The starting design was an 82-residue helical minibinder against an IF rod domain-containing protein from Ciona intestinalis.

Target sequence: MDHHSLSGRAVGSRKWEMQQLMQEFQGLYTEKLHRLDESAAAETEEIIKMKLRIMRSYVADLSEQNEVLAQTIEDIENEANHRVRELERRMSSYLDDRNQVVFKIESLEGEIDLLKQE

Starting binder sequence: MDLEEIIRFFRRGGDDNSEDVAILLLLLRYIRAAERFGGPSPEARERAREILRRFARRSGRPPDWREIWEMLLRKFDRRYRR

A model of the two together, with the target as the first chain:
């Protein structure tokens, strides 16, 4: 509980902020549609055309929001892959260094053994 | 300074800022859409200011928030002054 609450606050804040922005985006269009309904005594052909134009604009904005989110997913995946590759590089370098130390130790142990025969 | 330069400026903060860049992009799209409906609300402007403040703290520089916010509004919102 406390551990999740402390660390998750920053991460949850970003997700929550995205959700709030998308809700505010939706609110622009739903409020416009609501005000149009309030101002019209009857649903005439002109009112229907106005609603369709507003909805078409909202669909276009939603499509662009989807493109931002899709690019973000790709960026996050690339960042994760980059981190994995960097960790693999560091592990390989560490293993190489350790192997060189082991090889040097074995070489020195062999030298000591030779010196002891005399 | 155009929108692409502003985004590149905020992306200089490191590899793990993809979510913050997404929030900035969504915010800028909201502001652009809000122009068609009379501009962003005072609450939305304050939210934008808070997001930009946090973003700049990650870059490690104290922000001149008035300058950055004025620059963003000027770039997107010549019509905002109507």
């Amino acid at each position: 509980m406390d551990h999740h609450s402390l660390s998750g606050r920053a991460v949850g804040s970003r997700k929550w902020e995205m959700q709030q922005l998308m809700q505010e985006f939706q609110g622009l269009y739903t409020e416009k549609l609501h005000r149009l309904d309030e101002s019209a005594a009857a649903e005439t052909e002109e009112i229907i055309k106005m609603k369709l134009r507003i909805m078409r604009s909202y669909v276009a904005d939603l499509s662009e929001q989807n493109e931002v989110l899709a690019q973000t997913i790709e960026d996050i995946e690339n960042e994760a892959n980059h981190r994995v590759r960097e960790l693999e590089r560091r592990m390989s370098s560490y293993l190489d260094d350790r192997n060189q130390v082991v090889f040097k130790i074995e070489s020195l142990e062999g030298e000591i053994d030779l010196l002891k025969q005399e | 300074m155009d929108l692409e330069e502003i985004i590149r400026f905020f992306r200089r903060g490191g590899d793990d800022n993809s979510e913050d860049v997404a929030i900035l992009l969504l915010l800028l799209r909201y502001i652009r859409a809000a122009e068609r409906f009379g501009g962003p609300s005072p609450e939305a402007r304050e939210r934008a200011r808070e997001i930009l403040r946090r973003f700049a703290r990650r870059s490690g520089r104290p922000p001149d928030w008035r300058e950055i916010w004025e620059m963003l509004l000027r770039k997107f919102d010549r019509r905002y002054r109507r």

All structures and binding outcomes here were computed, and none has experimental backing.

The binder's second helix made most of the interface. Its Ile23, Leu26, Leu27, Tyr30 and Phe37 lay along a hydrophobic strip formed by target Met18, Leu21, Phe25, Leu28 and Tyr29. Salt bridges lined the edges, including binder Asp20 to target Arg14, binder Arg36 to target Asp61 and, from the third helix, binder Arg47 to target Glu24. Each trial mutated the best binder so far, called the parent sequence.

Trial 1 put methionine in place of Asp16, aspartate in place of Glu19, lysine in place of Arg29 and alanine in place of Arg54. Glu19 had touched target Arg14 and Met18, while the others paired with target Arg83, Glu64 and Glu17, respectively. Checked in silico, this looked like a downgrade. No reliable pose emerged, so lost salt bridges were only a possible cause.

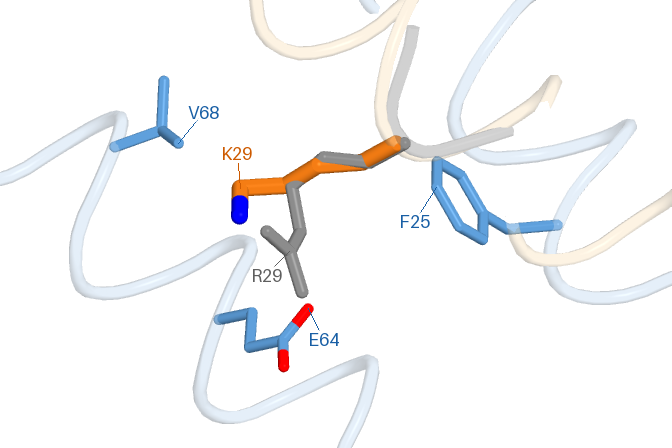
Lysine (orange) in place of binder Arg29 (gray), with target Phe25, Glu64 and Val68 in blue. Throughout, dashed lines are the polar contacts of just the one model drawn; only those that persist from model to model count as bonds in the text.

Trial 2 put serine in place of Asp16, phenylalanine in place of Tyr30, proline in place of Ala34 and valine in place of Ala44. Asp16 had reached target Arg83 from a loop, Tyr30 and Ala34 together covered target Glu24, Phe25 and Leu28, and Ala44 grazed that glutamate. On this prediction, the mutations would weaken binding. The binder could not be placed with confidence; proline may have distorted the second helix, though it was not tested alone.

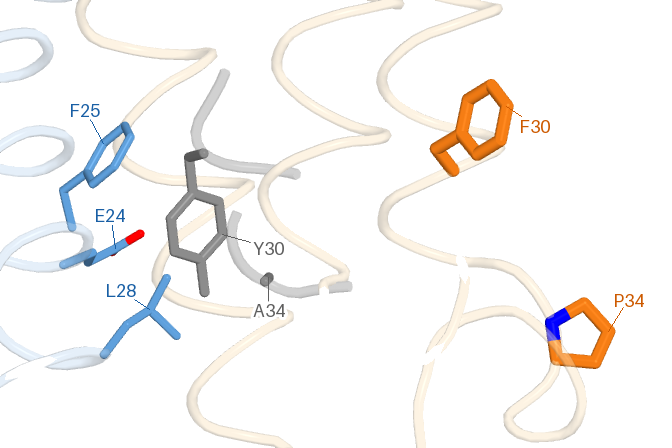
Phenylalanine in place of Tyr30 and proline in place of Ala34, overlaid on the parent pose by target Glu24, Phe25 and Leu28.

Trial 3 put aspartate in place of Glu19 and valine in place of Leu26, which had rested against target Met18, Gln65 and Val68. Modelling suggested the pair might render the binder less potent. Its placement was uncertain, but both shorter side chains may have struggled to reach their partners.

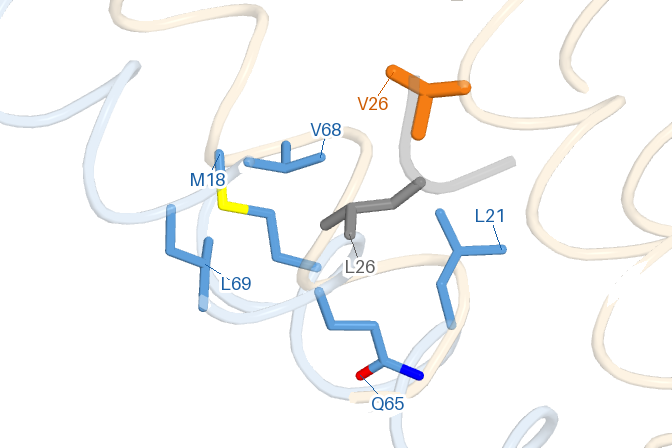
Valine in place of Leu26, with target Met18, Gln65 and Val68.

Trial 4 put glutamine in place of Arg29, a second-helix residue that had touched target Phe25 and formed a salt bridge with target Glu64. In silico this looked like an upgrade, and it became the parent sequence. Gln29 kept the aromatic contact and hydrogen-bonded to target Gln65 and the backbone of target Asp61, while binder Arg32 took over the salt bridge. An amide can both donate and accept hydrogen bonds, which probably suited this polar patch.

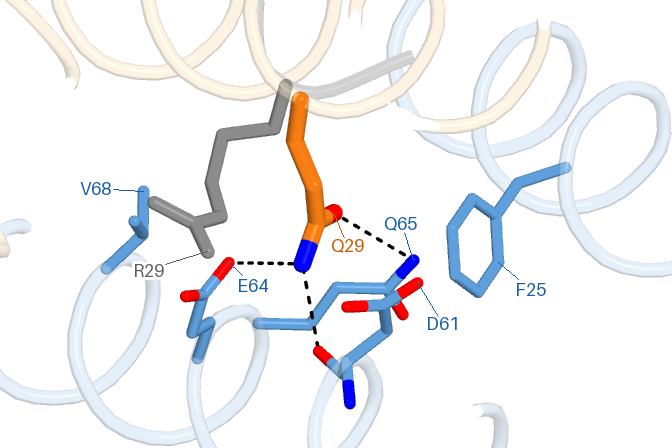
Glutamine in place of Arg29, with target Phe25, Asp61, Glu64 and Gln65.

Trial 5 put proline in place of Ser18, valine in place of Ala33 and leucine in place of Phe55. Ser18 had hydrogen-bonded to target Glu79, Ala33 touched target Phe25, and Phe55 had no lasting contact. Predicted binding was stronger, and all three were kept. Pro18 settled against target Asp75 and Ile76, and Val33 extended to target Leu28 and Tyr29. The added packing may have outweighed the loss of salt bridges to target Asp75 and Arg83. Proline is also generally tolerated at the start of a helix, where this one sat.

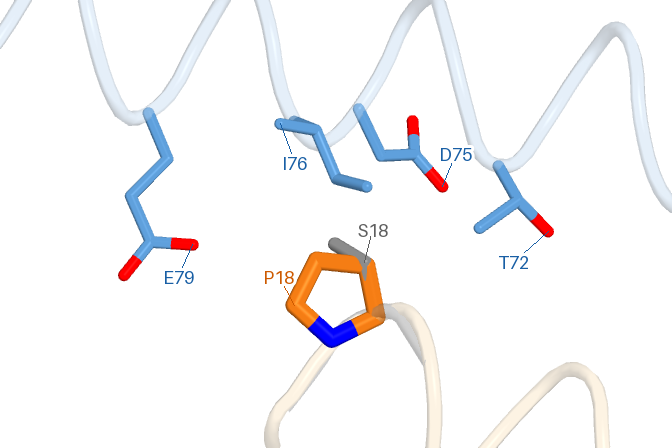
Proline in place of Ser18, with target Asp75, Ile76 and Glu79.

Trial 6 put alanine in place of Ile6, phenylalanine in place of Tyr30 and serine in place of Ala44. Only Tyr30 had touched the target consistently. The variant was modelled as about equally potent and was not kept. Phe30 preserved the ring's contacts, suggesting that the hydroxyl was dispensable, and a hydrogen bond from Ser44 to target Glu24 brought no evident net gain.

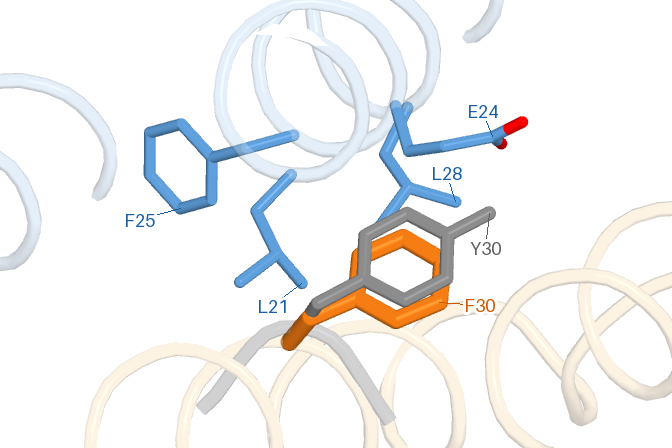
Phenylalanine in place of Tyr30, with target Glu24, Phe25 and Leu28.

Trial 7 put leucine in place of Asn17, aspartate in place of Gln29 and leucine in place of Arg54. Asn17 had touched target Arg14, Gln29 hydrogen-bonded to target Asp61, Glu64 and Gln65, and Arg54 paired with target Glu17. The computed result was a large downgrade, without a dependable pose. Aspartate beside two target carboxylates may have been repelled, although the leucines could have contributed.

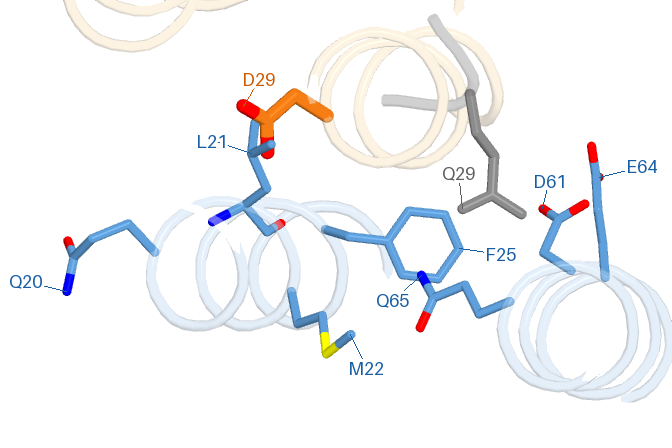
Aspartate in place of Gln29, overlaid on the parent pose by target Asp61, Glu64 and Gln65.

Trial 8 again put aspartate in place of Glu19 and valine in place of Leu26, both neighbours of target Met18. On this prediction, binding would be much weaker. The binder shifted: Asp19 retained only target Arg14, Val26 met target Met18, Leu21 and Leu69, and binder Pro18, Ala22 and Ile23 lost contacts. Shortening both side chains may have unseated this end of the helix.

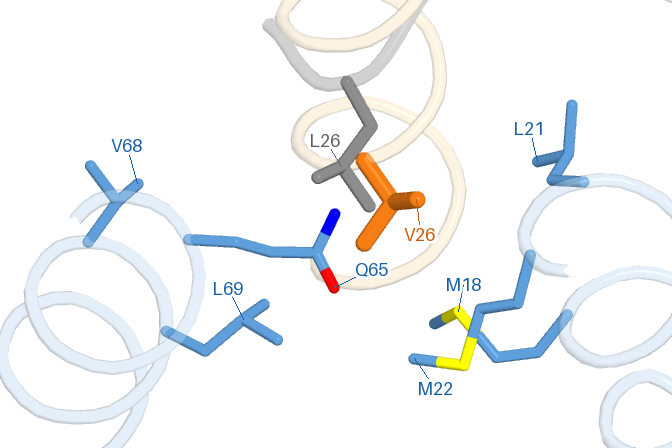
Valine in place of Leu26, with target Met18, Leu21, Gln65 and Leu69.

Trial 9 put phenylalanine in place of Tyr30, on the hydrophobic strip, and glutamate in place of Arg57, which had no regular target partner. Predicted potency was about the same, so the parent sequence stayed. Phe30 still covered target Glu24, Phe25 and Leu28, and Glu57 remained unengaged, consistent with a largely unchanged interface.

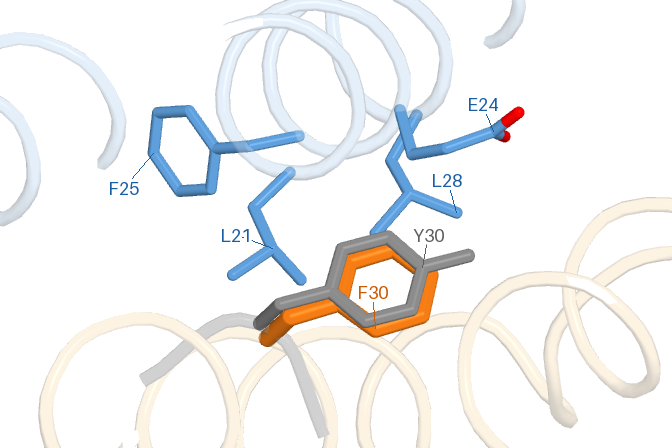
Phenylalanine in place of Tyr30, with target Leu21, Glu24, Phe25 and Leu28.

Trial 10 put glutamate in place of Tyr30, removing the ring from that same patch. Checked in silico, it looked like a downgrade. Glu30 lost target Phe25 and Leu28 and sat beside the negatively charged target Glu24. Lost packing and charge repulsion probably both mattered, since phenylalanine, which caused neither, had been tolerated.

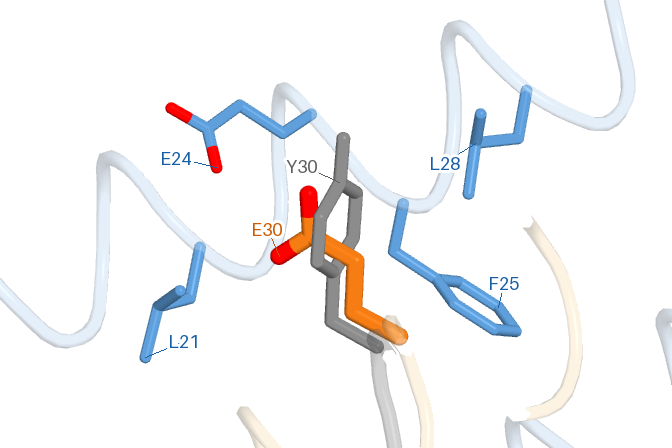
Glutamate in place of Tyr30, with target Glu24, Phe25 and Leu28.

Trial 11 put glutamine in place of both Asn17 and Leu26, and alanine in place of Phe37. Asn17 had touched target Arg14, Leu26 target Met18 and Gln65, and Phe37 target Leu28, Tyr29 and Lys32. Binding was predicted to be far weaker, and no pose could be trusted. Removing two large hydrophobic groups from the main binding helix was a plausible cause.

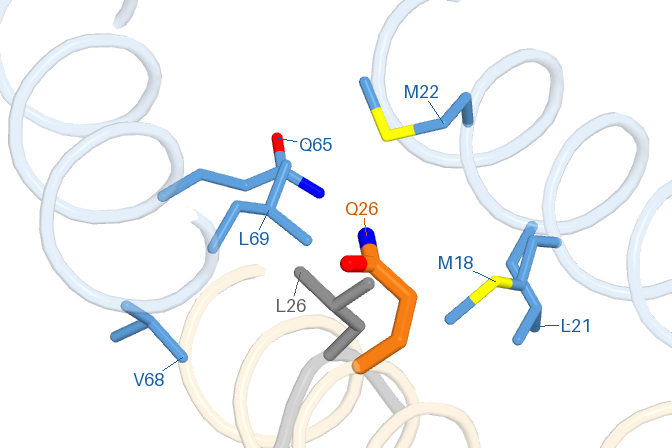
Glutamine in place of Leu26, with target Met18, Leu21 and Gln65.

Trial 12 put phenylalanine in place of Tyr30, glutamate in place of Ser41, valine in place of Ala48 and glutamate in place of Arg57. Of these, only Tyr30 had held a lasting target contact. Modelling suggested a more potent binder, and all four were carried forward. Glu41, in a loop, formed a salt bridge with target Arg35 despite nearby target Glu31, and third-helix Val48 reached target Leu21. The other two mutations had been neutral together in trial 9, so the gain probably came from Glu41, Val48 or both.

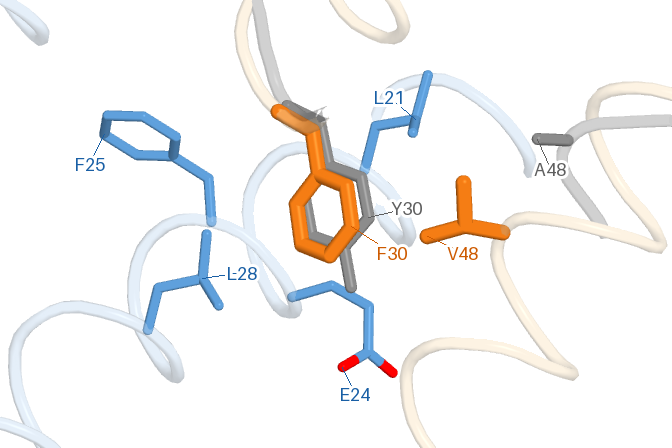
Phenylalanine in place of Tyr30 and valine in place of Ala48, with target Leu21, Glu24, Phe25 and Leu28.

Trial 13 put histidine in place of Asn17, methionine in place of Gln29, tryptophan in place of Phe37 and tyrosine in place of Arg54. These had respectively grazed target Arg14, bonded to the polar patch, covered the strip's end and touched target Glu17. In silico this was a downgrade. Trp37 kept the old contacts and Tyr54 added target Trp16, but Met29 packed without glutamine's hydrogen bonds, one possible reason for the decline.

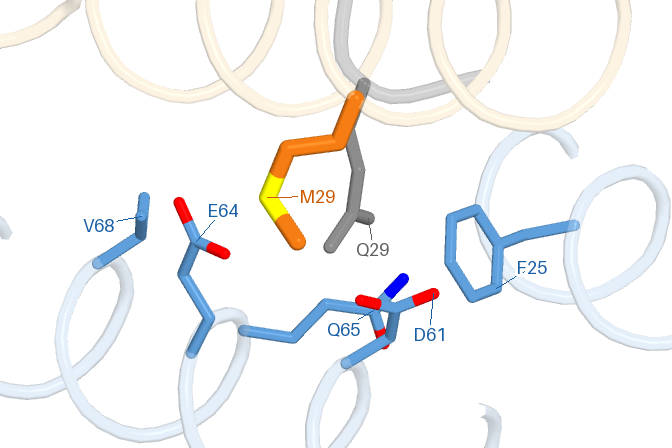
Methionine in place of Gln29, with target Phe25, Asp61, Glu64 and Gln65.

Trial 14 put valine in place of Leu25, lysine in place of Leu26, tyrosine in place of Arg32 and histidine in place of Ile51. The leucines had covered target Met18, Leu21, Gln65 and Val68, Arg32 paired with target Glu64, and Ile51 touched target Glu17 and Leu21. On this prediction, binding would be far weaker. The pose was unresolved, but burying lysine's charge and removing a salt bridge could both have been costly.

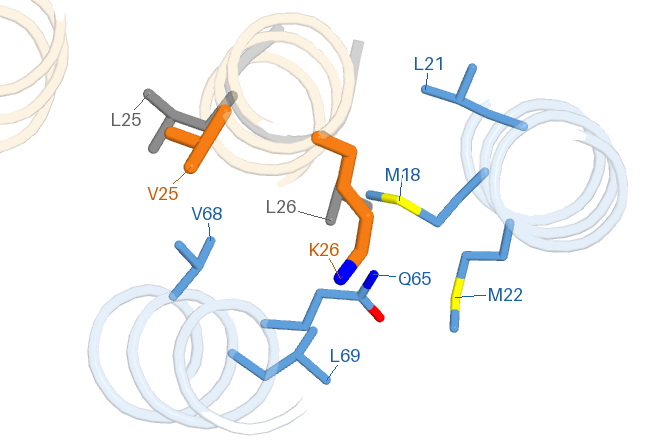
Lysine in place of Leu26 and valine in place of Leu25, with target Met18, Leu21 and Val68.

Trial 15 put isoleucine in place of Glu19 and glutamine in place of both Phe30 and Arg54. Glu19 had touched target Arg14 and Met18, Phe30 the strip, and Arg54 target Glu17. The variant was expected to bind much less potently. In a shifted pose, Ile19 met target Arg14 and Ile76, Gln30 only brushed the strip, Gln54 disengaged, and binder Glu41 lost its salt bridge. As in trial 10, losing the ring may have contributed.

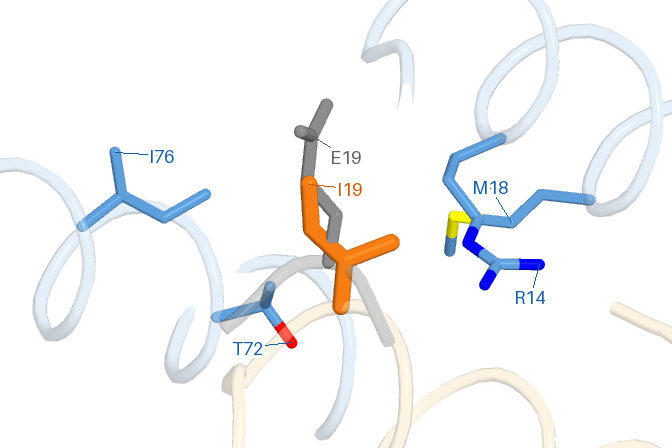
Isoleucine in place of Glu19, with target Arg14, Met18 and Ile76.

Trial 16 put tryptophan in place of Pro18, arginine in place of Glu41 and glutamate in place of Arg54. Pro18 had touched target Asp75 and Ile76, Glu41 target Arg35, and Arg54 target Glu17. The computed outcome was a downgrade. Trp18 kept only target Ile76, Arg41 found no partner, and Glu54 paired with target Arg9 but lay near target Glu17. The reversed charges probably matched their surroundings less well.

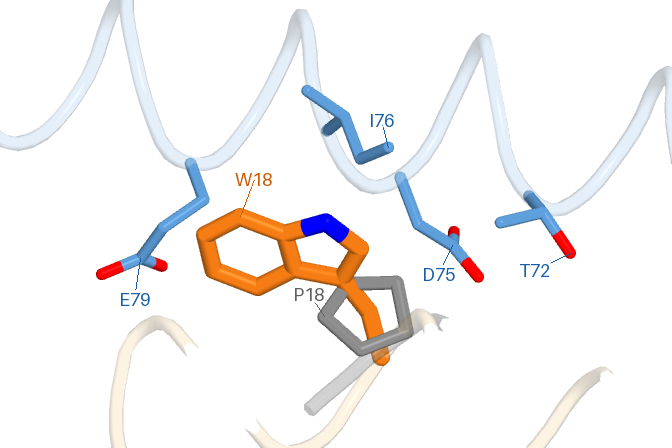
Tryptophan in place of Pro18, with target Asp75 and Ile76.

Trial 17 put glutamine in place of Leu25, which had touched target Val68, and asparagine in place of Pro62, a loop residue without lasting contact. Predicted binding was stronger, and both joined the parent sequence. Gln25 kept the same partner and Asn62 gained none. Elsewhere, binder Arg54 regained its salt bridge to target Glu17, while packing was both gained and lost. These contacts did not clearly explain the improvement.

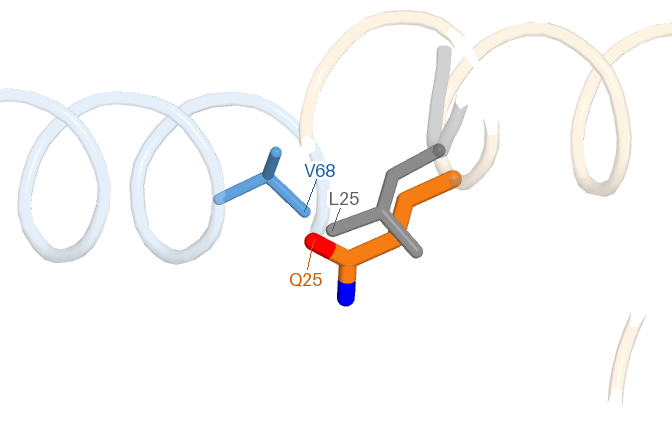
Glutamine in place of Leu25, with target Val68.

Trial 18 put leucine in place of Ala44, which had grazed target Glu24 from the third helix. Modelling suggested this might render the binder less potent. Leu44 rested against that glutamate, perhaps shielding its charge from water without offering a polar partner.

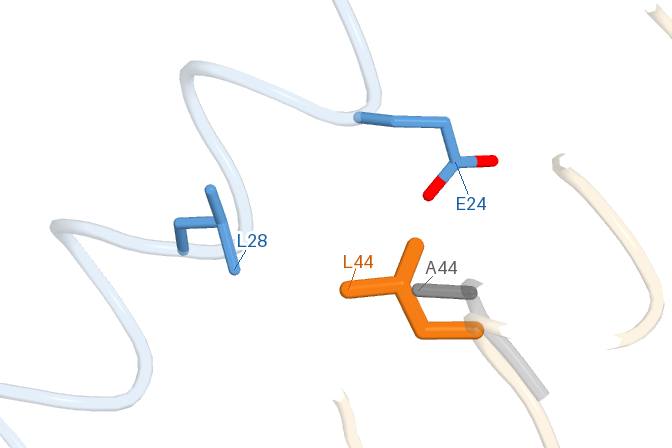
Leucine in place of Ala44, with target Glu24 and Leu28.

The best design came from trial 17, with a confidently modelled interface and far better predicted binding than the start. Its new residues were Pro18, Gln25, Gln29, Phe30, Val33, Glu41, Val48, Leu55, Glu57 and Asn62.

Final binder sequence: MDLEEIIRFFRRGGDDNPEDVAILQLLLQFIRVAERFGGPEPEARERVREILRRLAERSGRNPDWREIWEMLLRKFDRRYRR

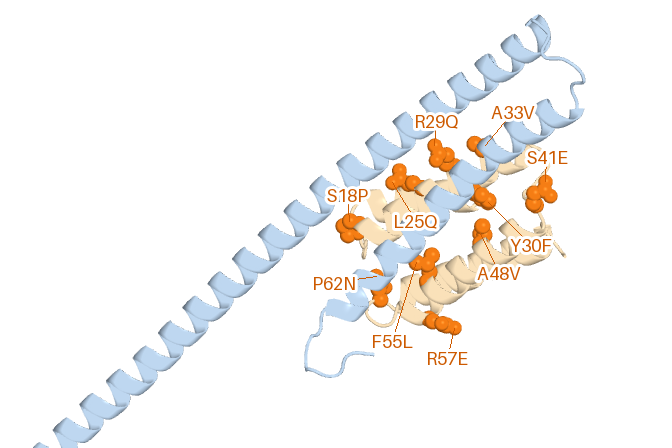
The final complex, with the target pale blue, the binder pale orange and side chains differing from the start as orange spheres.

Overall, the predictions favored a second helix that covered the target's hydrophobic strip with leucine at binder position 26, aromatic rings at 30 and 37, and valine at 33. Glutamine at 29, hydrogen-bonding to target Asp61, Glu64 and Gln65, was the only improvement shown in isolation, and proline at 18 fitted against target Asp75 and Ile76. Around this core they favored complementary charges: binder Asp20 and Glu41 facing target Arg14 and Arg35, and binder Arg32, Arg36, Arg47 and Arg54 facing target Glu64, Asp61, Glu24 and Glu17, respectively.

The predictions disfavored glutamate at binder position 30 and leucine at 44. Less certainly, because these mutations came in groups, they also argued against shorter or polar residues at 26, aspartate or methionine at 29, proline at 34, and reversed charges at 41 and 54.